Substitutions in a nanobody against a Lactobacillus protein

The target is an integron-associated effector binding protein domain-containing protein from Lactobacillus.

Target sequence: MEKEIAELTFIGKAYPDSLMDANASFAGSNQELENDQVFQDFLAEQGLTDQRASLIVFGPEDFMYWYGVVTDQDVDQPSGLLKFRLPSARVFEAEEQTNAAYFDLPLNFELPKFLDEAGDLGAKFQAGLADSPNPYILRQLDLGSKKLTKSLYL

Starting nanobody, numbered sequentially along the chain: QVQLQESGGGLVQAGGSLRLSCAASGSIFSNALMDWDRQAPGKQRELVATISSGGFIKYADSVKGRFTISRDNAKNTVYLQMNSLKPEDTAVYYCNATPLDRRLLPTNYWGQGTQVTVSS

Co-folded model of the target and the binder:
């Protein structure tokens, strides 16, 4: 489903694609942040303990993987974490029921399935990555409701 | 350039077993996600099983407990052991390789397919 979304603020850690494991996953990186007390304290302070997110930022020949949380408020990151501001944009959005293990799935398993679900929009995203102003895929999970929202920025 | 060759299909009675093989060429196999997909007449192609080079495995619900995917990286070969076969498993089975692309572009390589027919 296509929709307009407002600016979002992603708070977490960023990992270069060279840190993918043999499964093409960031399971170790995700666990590192889950064990990070600064992150856990930030979540508690912001009332975001049931929220998790990952963000993939595509460059011309590589990508950065972010793990953390996203919020509609423009908050500053605590020392030791990073901040990425996502623009207001049109997105293709898909929802499903899952749990936090979703973030540990191989990217070359999960992302092609999502792009296929997006049909022509997924194909256009892939073809335009070299010059895209919005080269982002965002995944948001509410741990309580198990609602996963996947956003392909257009 | 990756080339994929399936083998091991055939006719088998319900309850029987078959082992499919997919031999891949090229260096991409060592890093590729390897899938078995199937397509029955008049139906869309569906994922049956997937295996990564690091040991991630996933099965379709309809085959869990009956099918086993494995890979031999030294032989550049992926296998599908199919046990307790049912008539609804009748399909053309395809091997698919999805290499790790750092930009995650969809470069899938498909084999020719091998027919599996399960009679009642």
């Amino acid at each position: 489903m296509e929709k307009e979304i407002a600016e979002l603020t992603f708070i977490g850690k960023a990992y270069p694609d060279s840190l993918m494991d043999a499964n093409a996953s960031f399971a170790g990186s995700n666990q590192e942040l889950e064990n990070d007390q600064v992150f856990q304290d930030f979540l508690a302070e912001q009332g975001l303990t049931d929220q998790r997110a990952s963000l993939i930022v595509f460059g011309p020949e590589d990508f950065m993987y972010w793990y953390g949380v996203v919020t509609d408020q423009d908050v500053d990151q605590p020392s030791g974490l990073l901040k990425f501001r996502l623009p207001s944009a049109r997105v293709f959005e898909a929802e499903e029921q899952t749990n936090a293990a979703y973030f540990d799935l191989p990217l070359n398993f999960e992302l092609p399935k999502f792009l296929d679900e997006a049909g022509d929009l997924g194909a256009k995203f892939q073809a335009g990555l070299a010059d895209s102003p919005n080269p982002y895929i965002l995944r948001q999970l509410d741990l309580g409701s198990k609602k996963l929202t996947k956003s392909l920025y257009l | 350039q990756v080339q994929l060759q399936e083998s091991g299909g055939g006719l088998v009675q319900a309850g029987g077993s078959l082992r499919l093989s997919c031999a891949a060429s090229g260096s991409i196999f060592s890093n590729a996600l390897m899938d078995w997909d199937r397509q029955a007449p008049g139906k869309q192609r569906e994922l049956v099983a997937t295996i990564s080079s690091g040991g991630f495995i996933k099965y379709a619900d309809s085959v869990k407990g009956r099918f086993t995917i494995s890979r031999d990286n030294a032989k550049n070969t992926v296998y599908l052991q199919m046990n307790s076969l049912k008539p609804e498993d009748t399909a053309v089975y395809y091997c698919n390789a999805t290499p790790l692309d750092r930009r995650l572009l969809p470069t899938n390589y498909w084999g020719q397919g091998t027919q599996v027919t399960v009679s009642s």

All structures and binding outcomes here are predictions, with no measured affinities behind them.

Step 1 makes the substitution F56H in CDR2. The starting nanobody cannot be placed reliably on the target, so the contacts of F56 are unknown. Predicted affinity decreases, and the starting design remains the current lead. The variant cannot be placed either, leaving no contacts to explain the result.

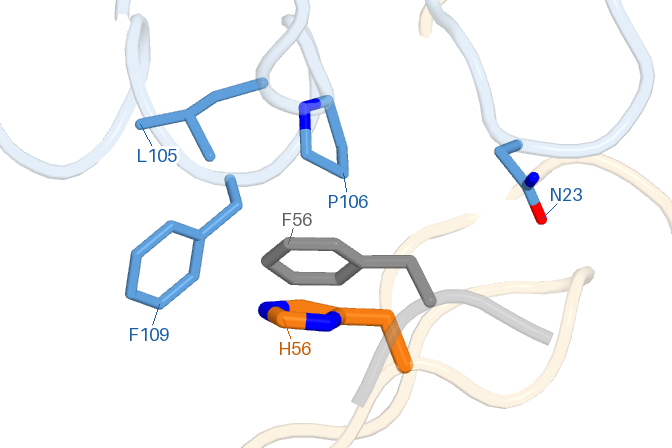
F56H, with the old side chain in gray, the new one in orange, and target N23, L105, P106 and F109 in blue. Here and below, any dashes link polar atoms that lie close in one sampled model; the description keeps to bonds found in a majority of the models.

Step 2 combines G54N in CDR2 with R102I in CDR3, again without known contacts for the old residues. The pair brings a predicted loss and is dropped. The pose stays uncertain, and neither substitution can be singled out.

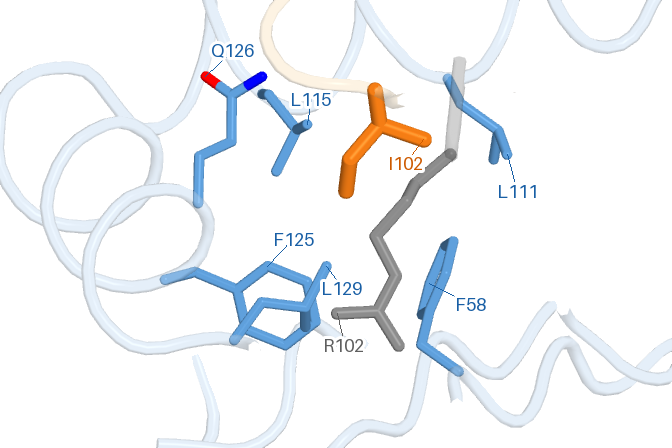
R102I with target F58, L111, L115, F125, Q126 and L129, the old binder overlaid on the new pose.

Step 3 tries S53N, at a CDR2 serine whose partners are also unknown. This is a predicted gain, and the variant becomes the current lead. A credible pose now appears, in which N53 grazes target A22. So light a contact explains little, though asparagine may favor a loop shape that suits the target.

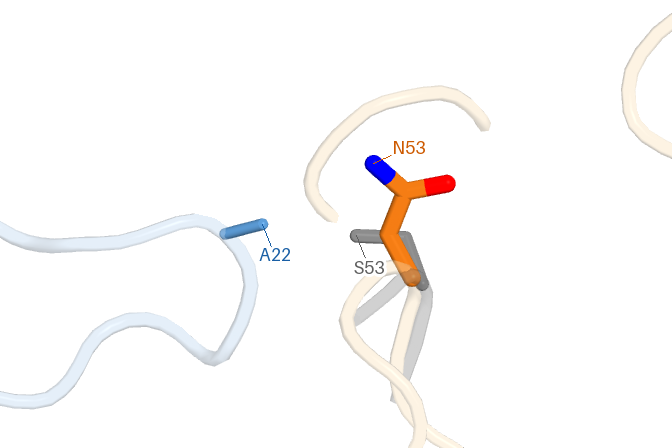
S53N beside target A22.

Step 4 makes S52G in CDR2, where the serine hydrogen-bonds to target N23 and rests against it. Predicted affinity increases, and G52 is carried forward. Glycine only brushes N23, and binder G54 loses a backbone hydrogen bond with target A22, but binder F56 now packs against N23. Removing the side chain may let the loop settle better around that asparagine.

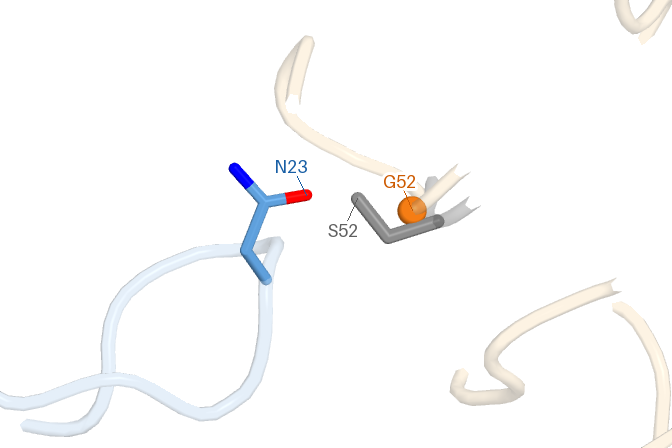
S52G beside target N23.

Step 5 introduces K58L in CDR2, where the lysine lies against target F109. A predicted loss follows, so the current lead stands. Leucine still meets F109, but CDR3 shifts: binder L104 gains target F58 and L111, binder L105 loses target F58 and L115, and binder T98 no longer packs against target N108. The cost may lie in this distant rearrangement.

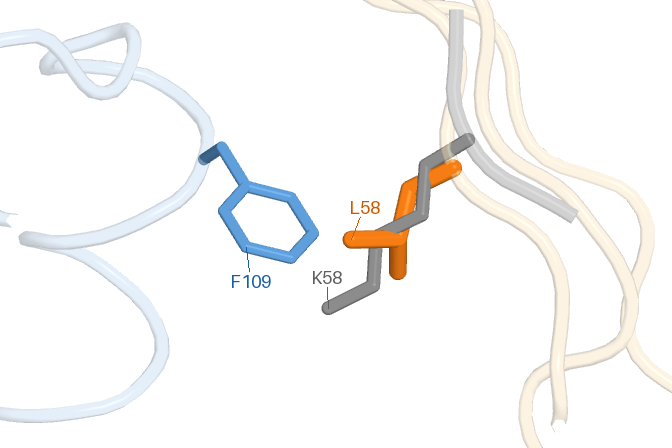
K58L beside target F109.

Step 6 tests L105P in CDR3. The binder's leucine sits among target F58, L115, F125, Q126 and L129, and its backbone hydrogen-bonds to Q126. Predicted affinity decreases, and leucine stays. Proline keeps those neighbors but lacks the hydrogen bond, while binder L100 loses contact with target N108. Proline restricts the backbone and has no amide hydrogen, and either property could be responsible.

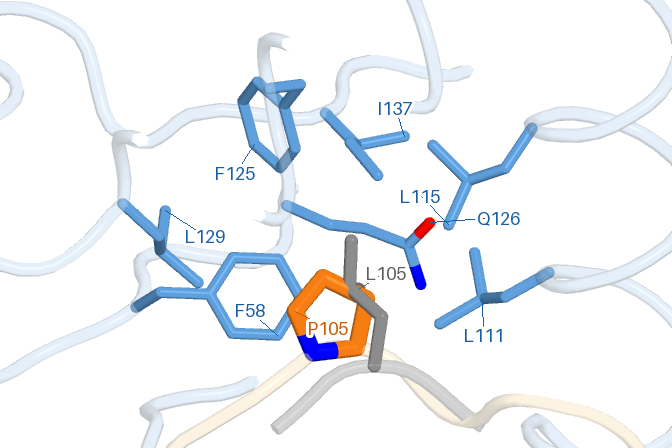
L105P among target F58, L111, L115, F125, Q126, L129 and I137.

Step 7 makes T50R, at a CDR2 threonine that touches target F109. The predicted loss is large, and the substitution is discarded. No reliable pose remains. A long, charged arginine probably cannot fit where a short side chain meets the aromatic ring.

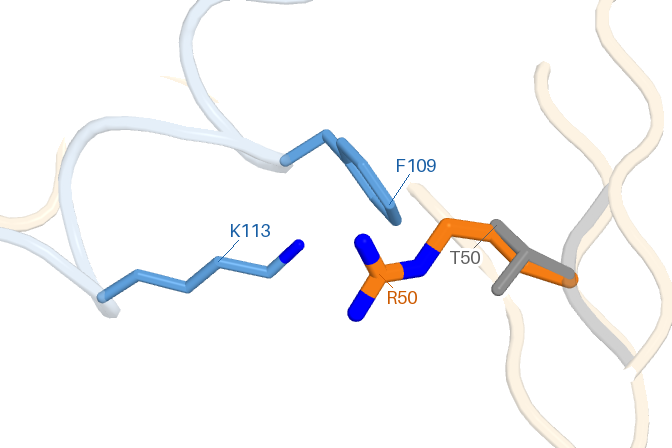
T50R with target F109 and K113, the variant overlaid on the earlier design's pose.

Step 8 tries G55L in CDR2, where the glycine backbone hydrogen-bonds to target N23. Predicted affinity decreases sharply, so G55 is retained. The variant has no dependable placement. Glycine allows backbone angles that are costly for leucine, and the turn facing N23 may need them.

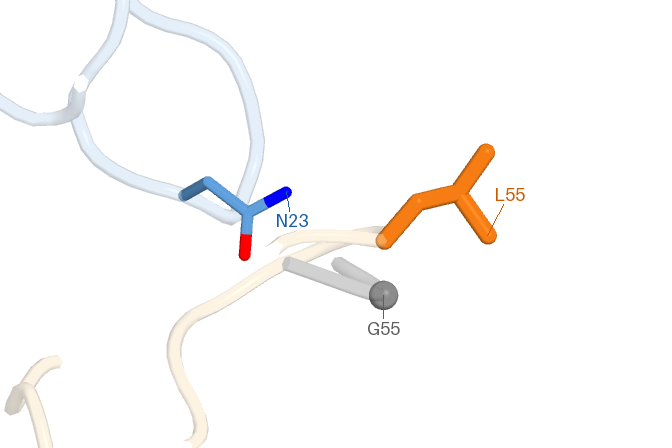
G55L with target N23, the variant overlaid on the earlier design's pose.

Step 9 makes L105R, replacing the CDR3 leucine that occupies the largely hydrophobic patch around target F58 and L129. The result is a predicted loss, and the current lead is unchanged. Arginine merely skims target Q126. Binder L104 picks up target F58, and binder P106 trades target N108 and L111 for Q126, while binder T98 loses its packing against target N108. Together with the proline result, this suggests that the position needs both a nonpolar side chain and a suitable backbone.

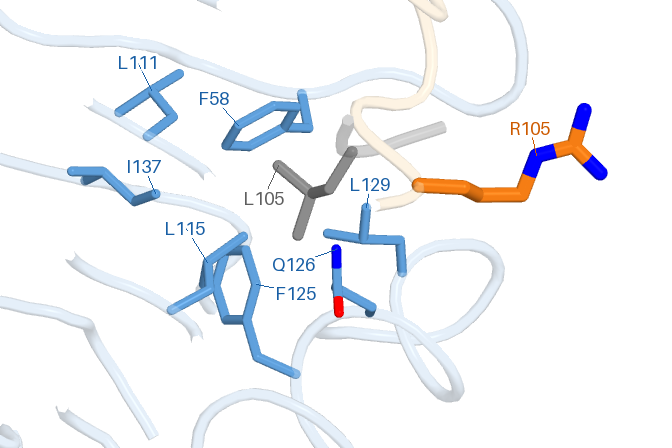
L105R among target F58, L111, L115, F125, Q126, L129 and I137.

Step 10 tests P106V in CDR3, where the proline contacts target N108, L111 and P112. Predicted affinity decreases, and proline is kept. Of those partners, valine holds only P112. Both side chains are nonpolar, so the shape and rigidity of the ring probably make the difference.

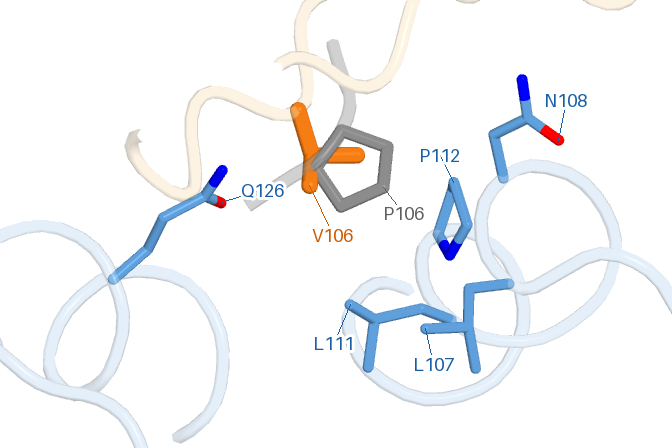
P106V among target L107, N108, L111, P112 and Q126.

Step 11 pairs A32Q with L33E in CDR1. A32 lightly touches target N108, while L33 rests against target N108 and F109. A large predicted loss rules the pair out, and the pose becomes uncertain. Placing a charged glutamate against phenylalanine is a plausible cause, but the bulkier glutamine could also contribute.

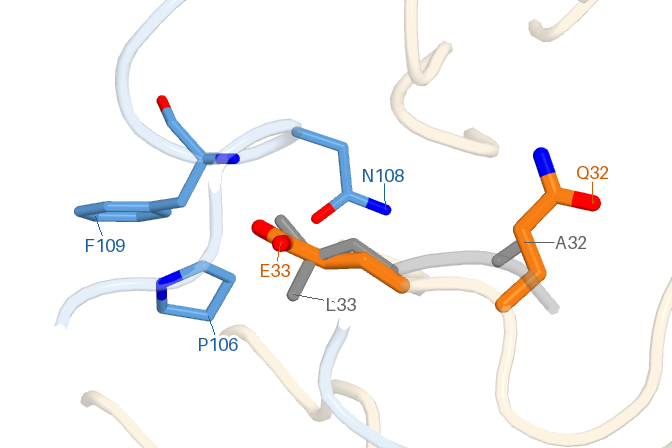
L33E and A32Q with target P106, N108 and F109, the variant overlaid on the earlier design's pose.

Step 12 combines N53S in CDR2 with R102Y in CDR3. N53 grazes target A22 and N23, and R102 lies against target D17, forming a salt bridge. Predicted affinity decreases greatly, and neither substitution is kept. No trustworthy pose is found. Serine at 53 was already less favorable in step 3, and tyrosine cannot form the salt bridge, but their effects cannot be separated here.

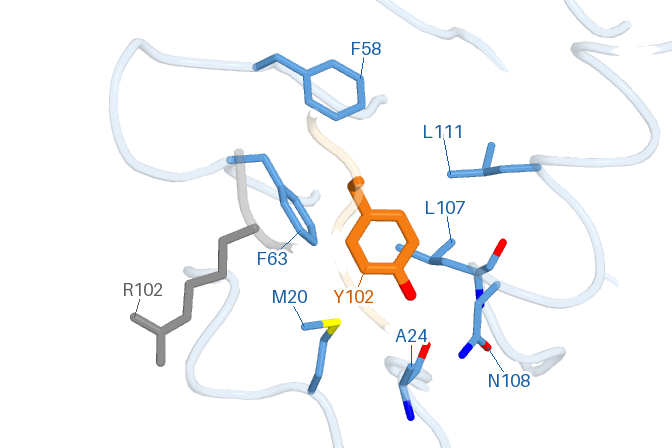
R102Y with target M20, A24, F58, F63, L107, N108 and L111, the variant overlaid on the earlier design's pose.

Step 13 makes G54R, at a CDR2 glycine whose backbone hydrogen-bonds to target N23. This gives a large predicted loss, so glycine remains. The variant cannot be positioned with confidence. As at position 55, the turn may need glycine's flexibility or small size, which would also fit the paired G54N result in step 2.

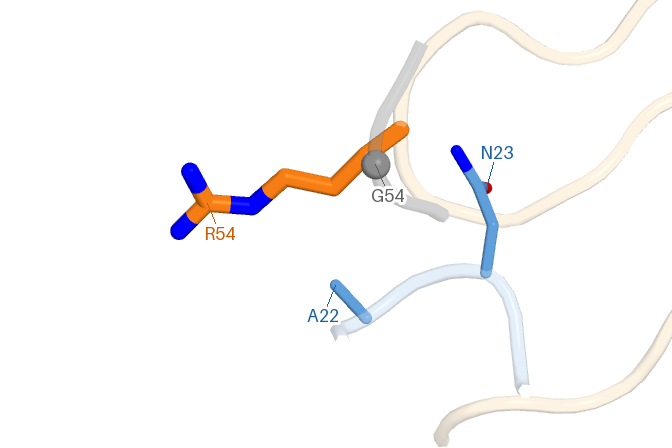
G54R beside target A22 and N23.

Step 14 tries F56I in CDR2. The phenylalanine packs against target N23, L105, P106 and F109, and its backbone hydrogen-bonds to N23. Predicted affinity decreases steeply, and the current lead holds. Isoleucine leaves no convincing pose, although it too is hydrophobic. Since the smaller, more polar histidine also fared worse, the site seems to prefer a broad, nonpolar ring.

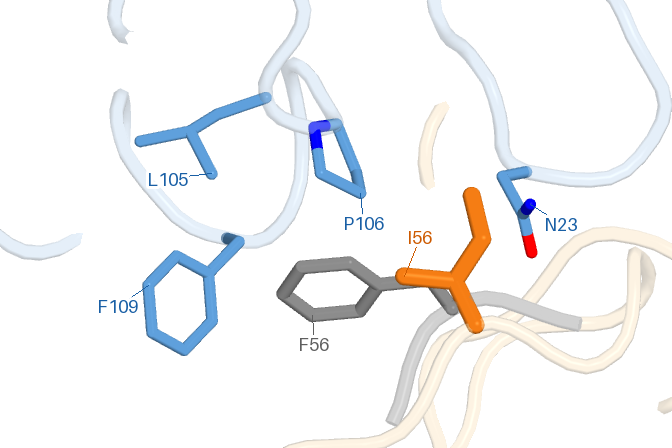
F56I with target N23, L105, P106 and F109, the variant overlaid on the earlier design's pose.

Step 15 introduces L104G, at a CDR3 leucine with no consistent target contact. The outcome is a predicted gain, and G104 joins the current lead. Glycine brushes target F58, F63 and L111. Binder P106 takes over the contact with target L115 from binder L105, and binder R102 loses its packing and salt bridge with target D17. Shedding an idle side chain may let the loop seat itself well enough to outweigh that lost bridge.

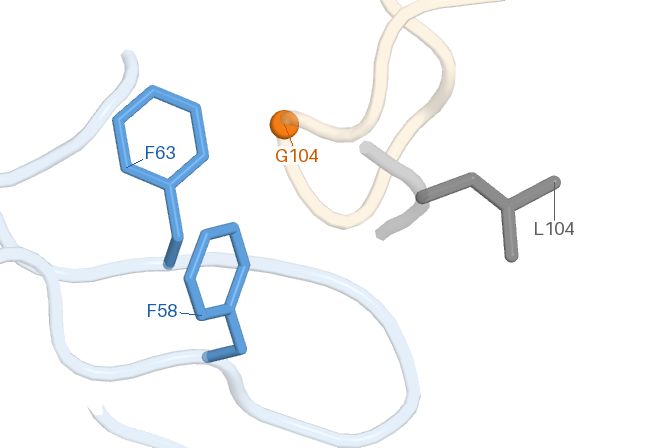
L104G with target F58 and F63, the old binder overlaid on the new pose.

Step 16 combines K58L in CDR2 with N108R in CDR3. K58 lies against target F109, and the binder's N108 just reaches target P112. Predicted affinity increases, and both substitutions are carried forward. L58 only grazes F109, whereas R108 hydrogen-bonds to the backbone of target P112 and forms a salt bridge with target D116. Binder P106 also gains a backbone hydrogen bond to target Q126. Arginine's reach and charge are a plausible explanation, since K58L alone was unfavorable in step 5, but that was on an earlier lead, so the gain can be assigned only to the pair.

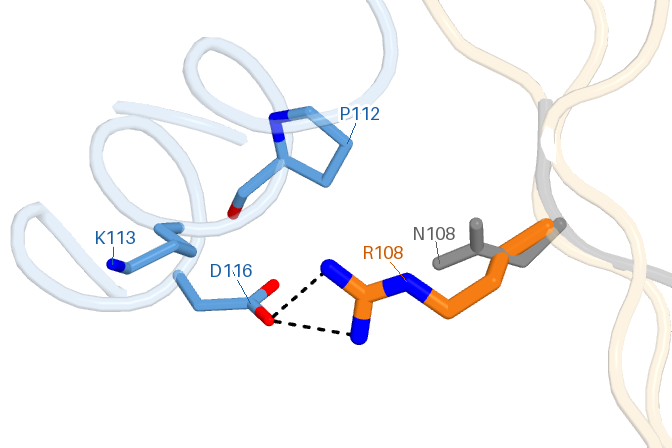
N108R beside target P112, K113 and D116.

Step 17 pairs F56T in CDR2 with R103K in CDR3. F56 contacts target N23, L105, P106 and F109, while R103 rests against target P60, E61 and L129. The predicted loss is large, and both are rejected. The variant has no reliable pose. Removing the ring fits the earlier results at position 56, although lysine may also be a poor replacement for arginine's broad, flat tip.

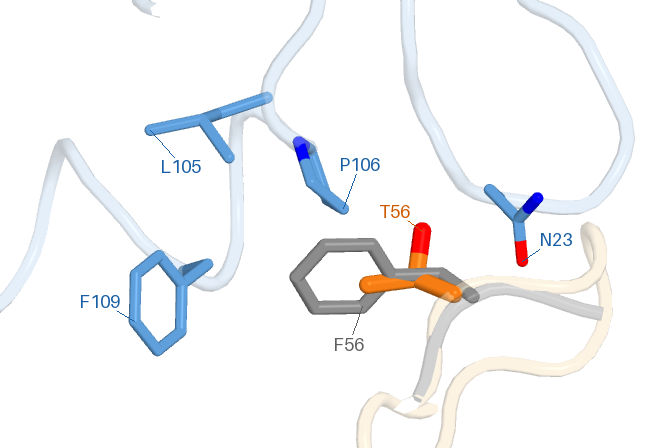
F56T with target N23, L105, P106 and F109, the variant overlaid on the earlier design's pose.

The best design is the lead from step 16, carrying S52G, S53N, K58L, L104G and N108R. It shows a large predicted gain over the start, and its interface is modelled with confidence.

Final sequence: QVQLQESGGGLVQAGGSLRLSCAASGSIFSNALMDWDRQAPGKQRELVATIGNGGFILYADSVKGRFTISRDNAKNTVYLQMNSLKPEDTAVYYCNATPLDRRGLPTRYWGQGTQVTVSS

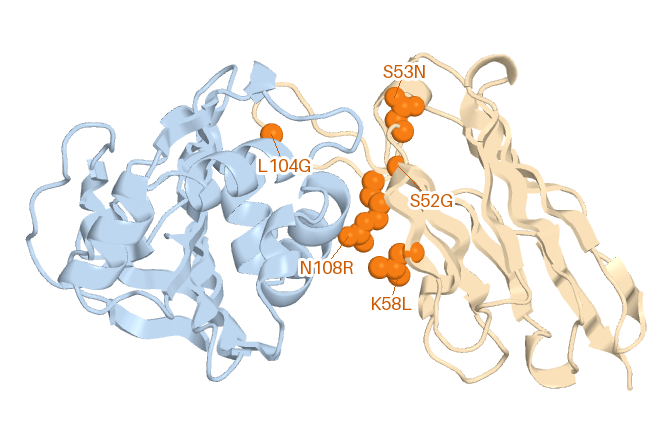
The whole final complex, with the target in pale blue, the binder in pale orange, and side chains that differ from the start as orange spheres.

Against this target, the predictions favor a glycine-rich CDR2 that offers target N23 backbone hydrogen bonds from binder G54, G55 and F56, with G52 and N53 probably helping to shape the loop. They favor phenylalanine at binder position 56, which joins the hydrophobic L33 and the compact T50 around target F109.

In CDR3, they favor glycine at 104, leucine at 105 against target F58, Q126 and L129, and proline at 106 against target L111, P112 and L115. Binder T98 and L100 both meet target N108, with L100 also reaching target M20 and L107. Arginines complete the modelled interface: binder R102 and R103 lie against target E61, and binder R108 pairs with target D116.

The predictions argue against bulky side chains at binder positions 50, 54 and 55, histidine or isoleucine at 56, arginine or proline at 105, and valine at 106. Charge at 33 is also suspect, though it was tried only in a pair. Overall, they appear to favor well-seated loops, even at the price of an individual hydrogen bond or salt bridge.